Our target is a carbohydrate-binding protein from a Bacillota bacterium.

Here is its sequence: MFKNGVLTPDMVSQGEPVTVEYDGLLSRCGADHIYLHYGFDGWHDSRTIPMSHRPVAGYMATVVADGSEEVNFCFKDSANNWDNNSGWNWNCKIK

And here is the 85-residue minibinder we start from: SEERRRARQERRRRFYKAIAEEFLELARNNREARRKFVRLFSKYTLPGKPLGDPREFLDELLEILRKIDEELAEAMKEIGEKLLQ

Predicted complex (target, then binder):
């Protein structure tokens, strides 16, 4: 089920690492390369980084929680297809 | 009004969530269908933009799927029409 295809902490302390795991729409539809697109506190200072593919664990990336309220994120592949959680996106709260 | 626009986008989010879940289940063994689905789906669910019209999405999806797998197209038609009701 693709809504269960993303694993992150619900909340982290500011400045701590956040590991994002992904096995959703893009990987299930055959993407070869997946990228994490993320920003802070309503998509500020957004950036895109490649995710590491592991045969068993799916796609993973770790980012630093450099915002004050939340990390916002979604995913894209190398063909510019996006997975934004059907419009909801994802977030991890920052305390 | 902003409330009406927000309600419409919420209904669209539910549509896109449901149609994708059903599609992935039915098309597990159809790589071509999955690749074309994600391309179309992404066009209608672009980050930072209002969600696209579900009727238009469904019509385009069915046109694509009929060329690939008529049974899958018919199943998705039934699912999509129910979700649009």
């Amino acid at each position: 089920m693709f809504k269960n295809g993303v694993l992150t902490p619900d909340m982290v302390s500011q400045g701590e690492p956040v590991t994002v795991e992904y096995d959703g729409l893009l990987s299930r539809c055959g993407a070869d390369h997946i990228y994490l697109h993320y920003g802070f506190d309503g998509w500020h200072d957004s950036r895109t980084i490649p995710m590491s593919h592991r045969p068993v664990a799916g796609y993973m990336a770790t980012v630093v929680a450099d915002g004050s309220e939340e990390v916002n994120f979604c995913f894209k592949d190398s063909a510019n297809n996006w997975d934004n959680n059907s419009g909801w996106n994802w977030n991890c709260k920052i305390k | 009004s902003e409330e009406r626009r927000r309600a419409r986008q919420e209904r669209r989010r539910r549509f896109y969530k449901a149609i994708a879940e059903e599609f992935l289940e039915l098309a597990r063994n159809n790589r071509e269908a999955r690749r074309k689905f994600v391309r179309l789906f992404s066009k209608y669910t672009l980050p930072g933009k209002p969600l696209g019209d579900p009727r238009e999405f469904l019509d385009e999806l069915l046109e694509i799927l009929r060329k690939i797998d008529e049974e899958l197209a018919e199943a998705m038609k039934e699912i999509g029409e129910k979700l649009l009701q």

Every structure and outcome that follows is predicted by computation, not measured.

We begin with R39→Y, in the binder's second helix. When this mutation is introduced, the predicted complex is weaker. The arginine donates a hydrogen bond to the backbone of the target's A79, and with tyrosine there, the binder can't be placed reliably on the target. Presumably a stiff ring cannot reproduce the reach of arginine's flexible side chain. The parent, meaning our best design so far, remains the starting sequence.

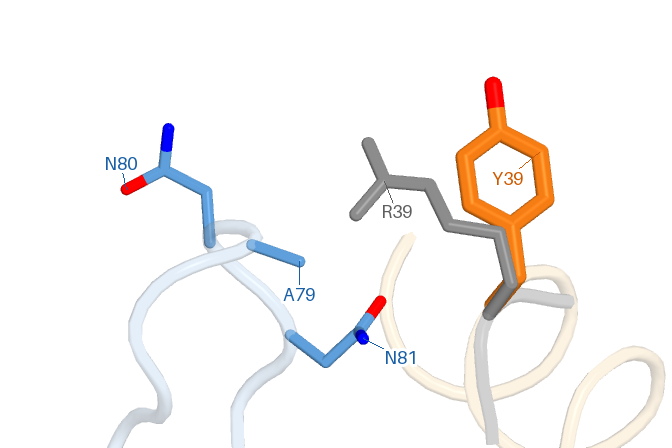
R39→Y beside the target's A79, N80 and N81, with the old side chain in gray, the new one in orange and target residues in blue. Here and below, any dashes link polar atoms that lie close in one sampled model; a bond that most other predictions lack is treated as absent in the text.

The next variant pairs K17→L, in the first helix, with L46→A, in the loop after the second. Prediction places it below the parent. K17 lies against the target's W88 and makes a backbone hydrogen bond with its S86, while L46 only grazes the target's W82 and N84. The variant gives no dependable structure of the complex, and we can't say which mutation is responsible, so both are dropped.

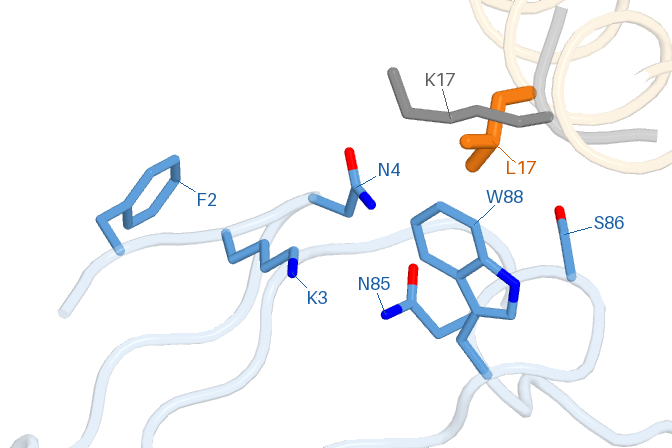
K17→L, with target residues including N4, S86 and W88.

Now take R14→L, in the first helix. Predicted affinity after this mutation is essentially unchanged. The arginine hardly reaches the target's W88, whereas the leucine settles against it. A hydrophobic side chain on a tryptophan ring is reasonable chemistry, but notice that a new contact need not bring a gain. We keep R14.

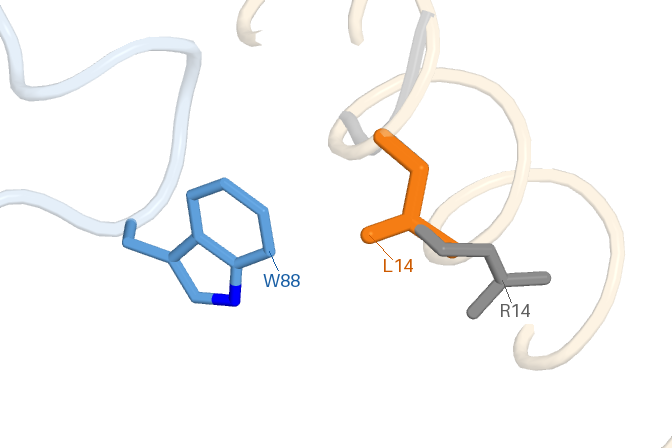
R14→L next to the target's W88.

One position back, we have R13→Q. Carrying it, the modelled complex appears about as stable as the parent. The arginine rests on the target's G87 and W88, and the glutamine holds on to W88 alone. That suggests the positive charge isn't essential here, but with nothing gained, the parent stays.

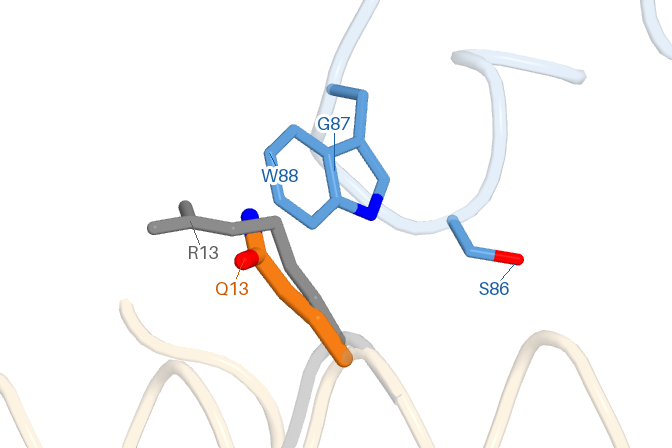
R13→Q alongside S86, G87 and W88 of the target.

Back in the second helix, when S42→L is introduced, the complex is predicted to be weaker. The serine sits against the target's N81 and hydrogen-bonds to the backbone of its W82. With leucine, no clear binding arrangement emerges. Leucine is bulkier and has no hydroxyl, and either could be a problem so close to the target's main chain.

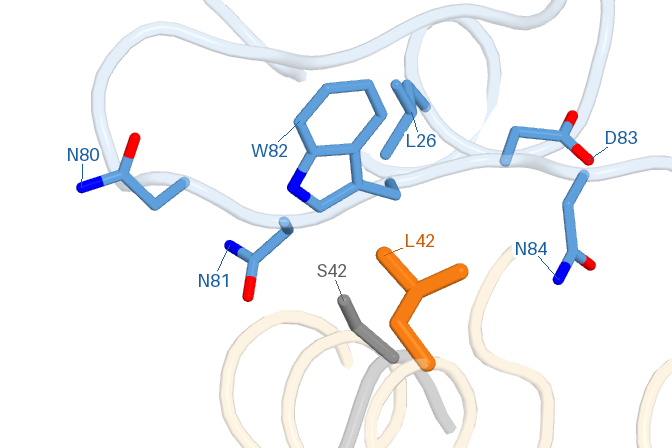
S42→L among the target's L26 and N80 through N84.

What about S42→T at the same position? The computation puts this variant above the parent. Threonine does what serine does, touching the target's N81 and bonding to the backbone of W82. Since the partners are the same, the reason has to be inferred: the extra methyl group may fill a little space or steady the hydroxyl. T42 is carried forward.

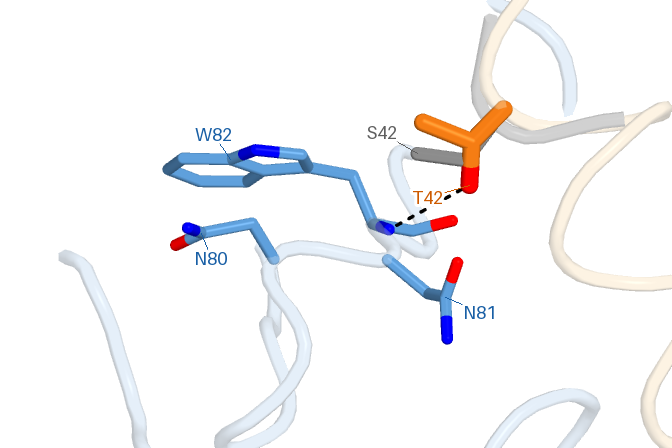
S42→T with the target's N80, N81 and W82.

On that new parent comes R34→M, also in the second helix. Expected affinity is sharply reduced. The arginine hydrogen-bonds to the backbone of the target's R28 and leans on its C29, while the methionine variant has no trustworthy placement. Methionine keeps much of the length without the polar tip, so perhaps a long side chain fits poorly here unless it can make that bond.

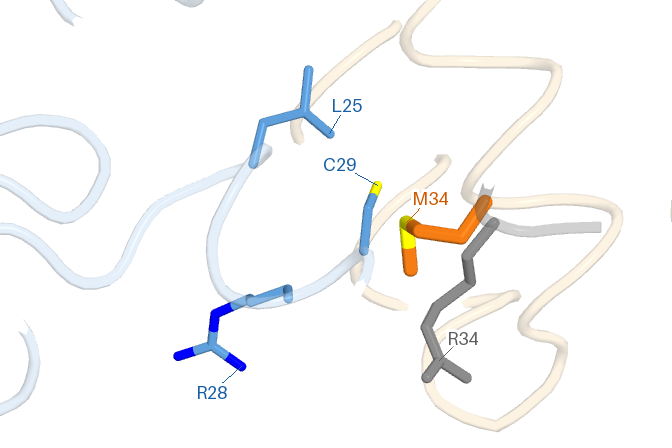
R34→M near L25, R28 and C29 of the target.

We return to position 39 with R39→Q. Carrying this mutation, the modelled complex appears far less stable than the parent. In this parent, R39 hydrogen-bonds to the target's N81 as well as to the A79 backbone. With glutamine, the binding geometry is uncertain. Glutamine can donate hydrogen bonds, but it is shorter and neutral. Taken with the tyrosine result, this suggests the site favors arginine's long reach and charged tip.

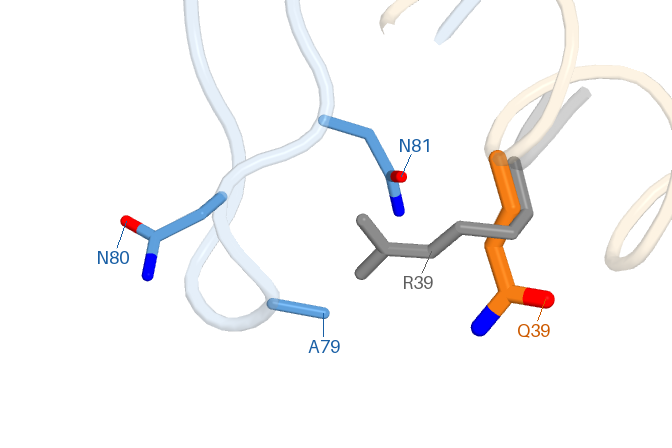
R39→Q by the target's A79, N80 and N81.

Out in the binder's loop, when L51→Q is introduced, the predicted complex is much weaker. The leucine only skims the target's S86 and G87, and the glutamine variant can't be positioned with any certainty. The contacts don't explain so large a loss. The leucine may help hold the binder's own fold together, but that is a guess.

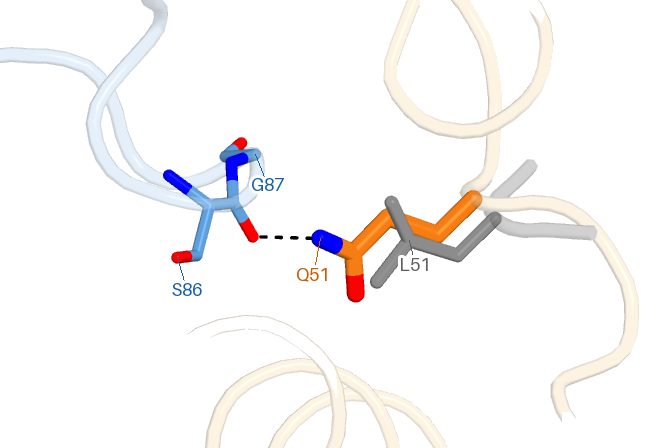
L51→Q with S86 and G87 of the target.

Next is L24→E, in the first helix. Prediction ranks it far below the parent. The leucine nestles against the target's L25 and R28, and with glutamate there is no convincing model of the complex. You might imagine a salt bridge to R28, but the likelier reading is that this spot needs nonpolar packing, and that burying a charge beside the target's L25 is costly.

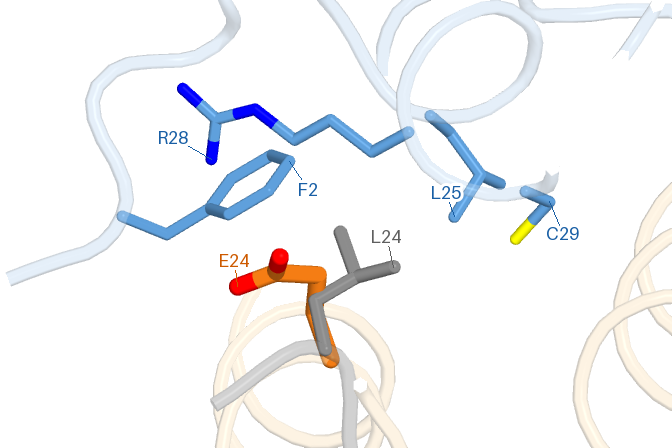
L24→E facing the target's F2, L25, R28 and C29.

Now a mutation in each of those helices, R13→K together with R34→F. Computed affinity is greatly reduced. In the parent, R13 covers the target's G87 and W88, and R34 engages its R28 backbone and C29. The variant offers no reliable contacts to compare. Phenylalanine, like methionine, would bring bulk to position 34 without the hydrogen bond, though we can't separate its effect from the lysine's. The parent still differs from the start only by T42.

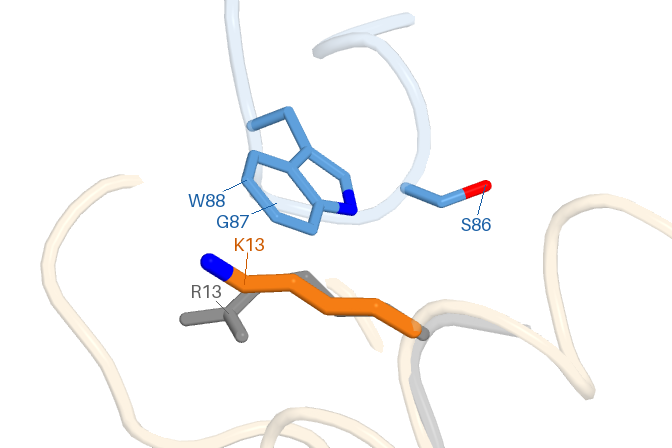
R13→K beside the target's S86, G87 and W88.

Consider K17→S, in the first helix. Carrying it, the modelled complex appears more stable than the parent. Serine keeps both the backbone hydrogen bond with the target's S86 and the contact with its W88, so the contacts alone don't account for the gain. Possibly a short side chain does the same job without the cost of pinning down a flexible lysine. S17 joins T42 in the parent.

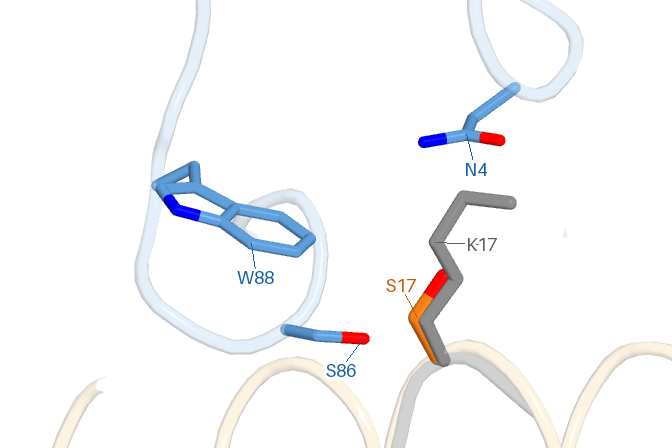
K17→S with N4, S86 and W88 of the target.

When R13→M and R34→A are introduced together, the predicted complex is tighter. Methionine takes over the arginine's place on the target's G87 and W88, a good chemical match for an aromatic surface. Alanine still touches the target's C29 but gives up the bond to the R28 backbone. Elsewhere, the binder's S17 loses contact with the target's W88, and the binder's V38 with the target's C29.

So the hydrogen bond from position 34 is dispensable, at least in this setting, and the earlier trouble there may have come from unsuitable bulk. Neither mutation is tested alone, so the credit goes to the pair, and both are carried forward.

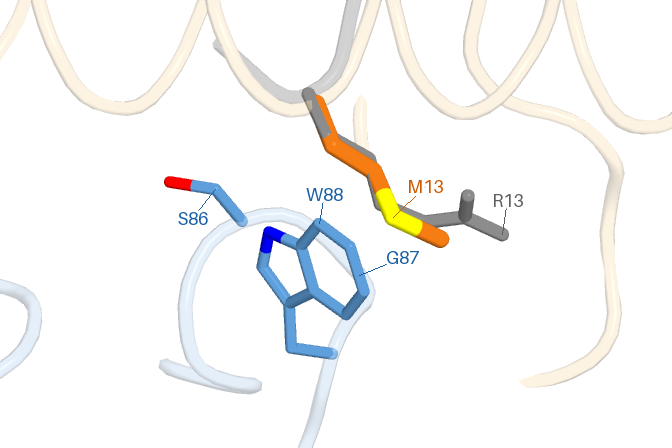
R13→M next to the target's S86, G87 and W88.

At the end of the second helix, we have T45→Q. The computation places it below the parent. Threonine's backbone hydrogen bond with the target's N84 disappears, and the glutamine lies against the target's S86 instead. The binder's E10 also picks up a contact with the target's W88. The new packing apparently doesn't repay the lost bond, and T45 stays.

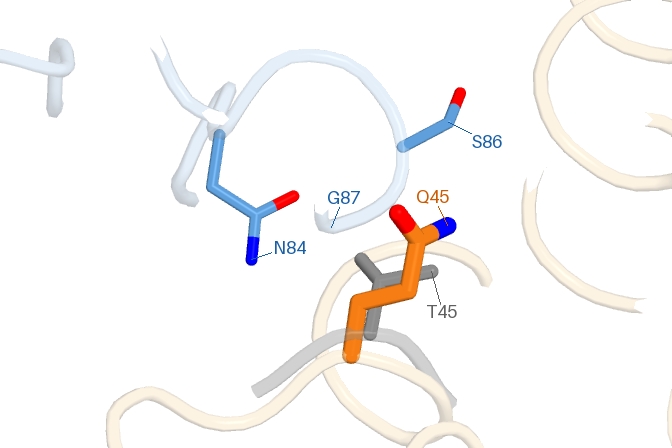
T45→Q near N84, S86 and G87 of the target.

Then comes T42→S, which restores the starting residue. Predicted affinity is reduced. Serine again meets the target's N81 and bonds to its W82 backbone, and the binder's V38 even regains the target's C29. Threonine has now come out ahead of serine in two backgrounds, which supports the idea that its methyl group improves the fit.

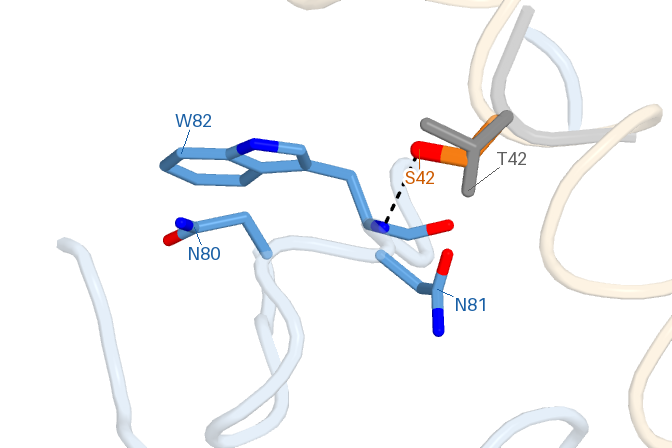
T42→S alongside the target's N80, N81 and W82.

With F37→L, in the second helix, the modelled complex appears less stable than the parent. The phenylalanine ring presses on the target's L25, while leucine only just reaches it. Both side chains are hydrophobic, so the difference probably lies in size and shape. We keep F37.

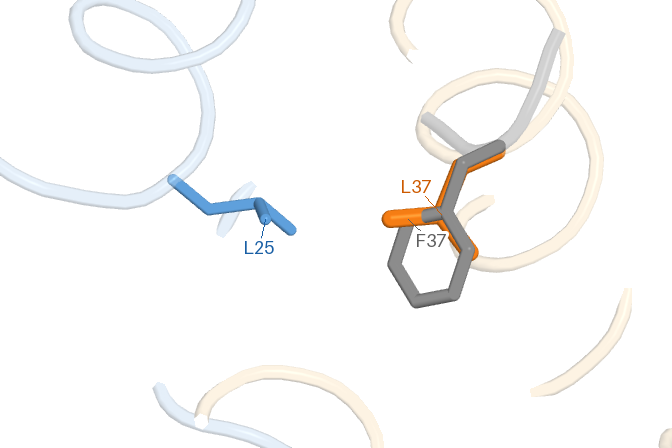
F37→L opposite the target's L25.

One helical turn along is F41→H. When it is introduced, the complex is predicted to be much tighter. Phenylalanine sits against the target's L25, and so does histidine, which leaves this large gain unexplained by the contacts. A smaller, more polar ring may suit the edge of a hydrophobic patch, but we see no new hydrogen bond to point to. H41 becomes part of the parent.

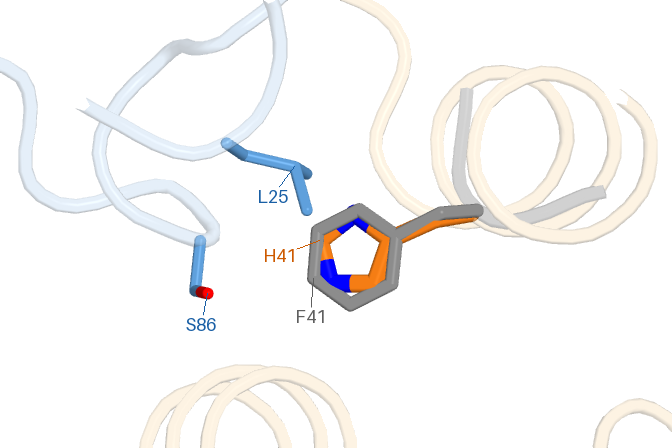
F41→H with L25 and S86 of the target.

The next variant combines R31→A, in the second helix, with P47→G, in the loop. Prediction puts it roughly level with the parent. R31 only brushes the target's G30, and P47 rests on its W82. Neither replacement keeps a consistent contact, but the binder's L46 now lies against that tryptophan, which may make up for the proline. Neither mutation is kept.

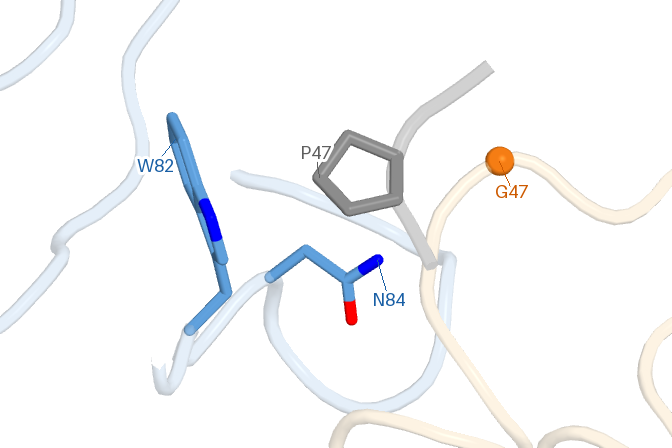
P47→G by the target's W82 and N84.

In the same loop, take L46→P. Expected affinity after this mutation is about the same. Leucine makes only glancing contact with the target's N84, and proline does likewise. The position seems to contribute little to the parent's interface, and the loop appears to tolerate proline's rigid backbone. The parent stays as it is.

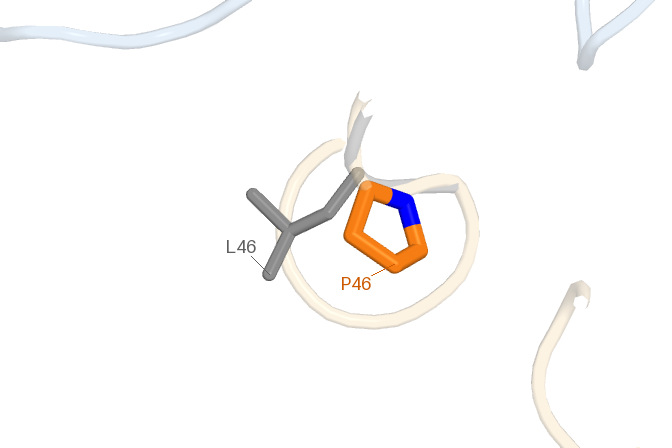
L46→P, with no target residue near enough to be drawn.

That leaves the F41→H variant as the best design overall. It carries R13→M, K17→S, R34→A, F41→H and S42→T, it is predicted to bind far better than the start, and its interface is modelled with confidence.

Here is its sequence: SEERRRARQERRMRFYSAIAEEFLELARNNREAARKFVRLHTKYTLPGKPLGDPREFLDELLEILRKIDEELAEAMKEIGEKLLQ

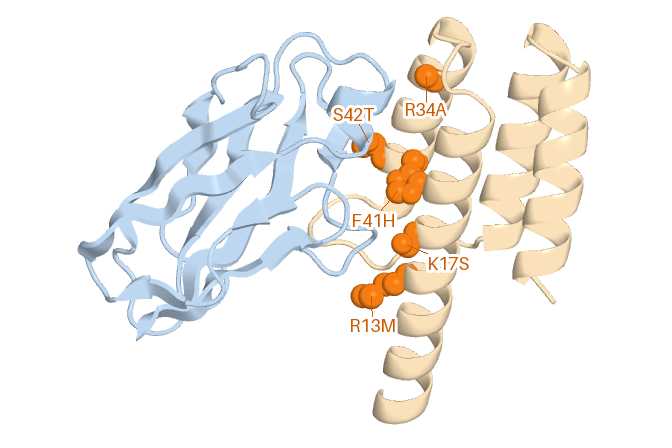
The whole final complex, with the target in pale blue, the binder in pale orange and the side chains that differ from the start as orange spheres.

So what does this target want from a binder? Around its helical L25, R28 and C29, the predictions favor mostly nonpolar packing. The binder supplies leucine at 24, a full aromatic ring at 37, and V38, which is never varied. At 41, histidine is strongly preferred to phenylalanine. At 34, a small alanine does well when paired with methionine at 13.

Along the target's stretch from A79 to S86, the predictions favor hydrogen bonds, largely involving backbone. That means arginine at binder position 39 for the target's A79 and N81, threonine at 42 for W82, threonine at 45 for N84, and a short serine at 17 for S86. The target's tryptophans take packing partners, the binder's M13 on W88 and its P47 on W82, although the proline seems replaceable and added packing from position 14 brings no clear benefit.

And the predictions argue against a negative charge at binder position 24, a bulky hydrophobic residue at 34, the smaller leucine at 37, tyrosine or glutamine at 39, leucine at 42, and glutamine at 45. They also favor keeping the leucine at 51, however lightly it touches the target.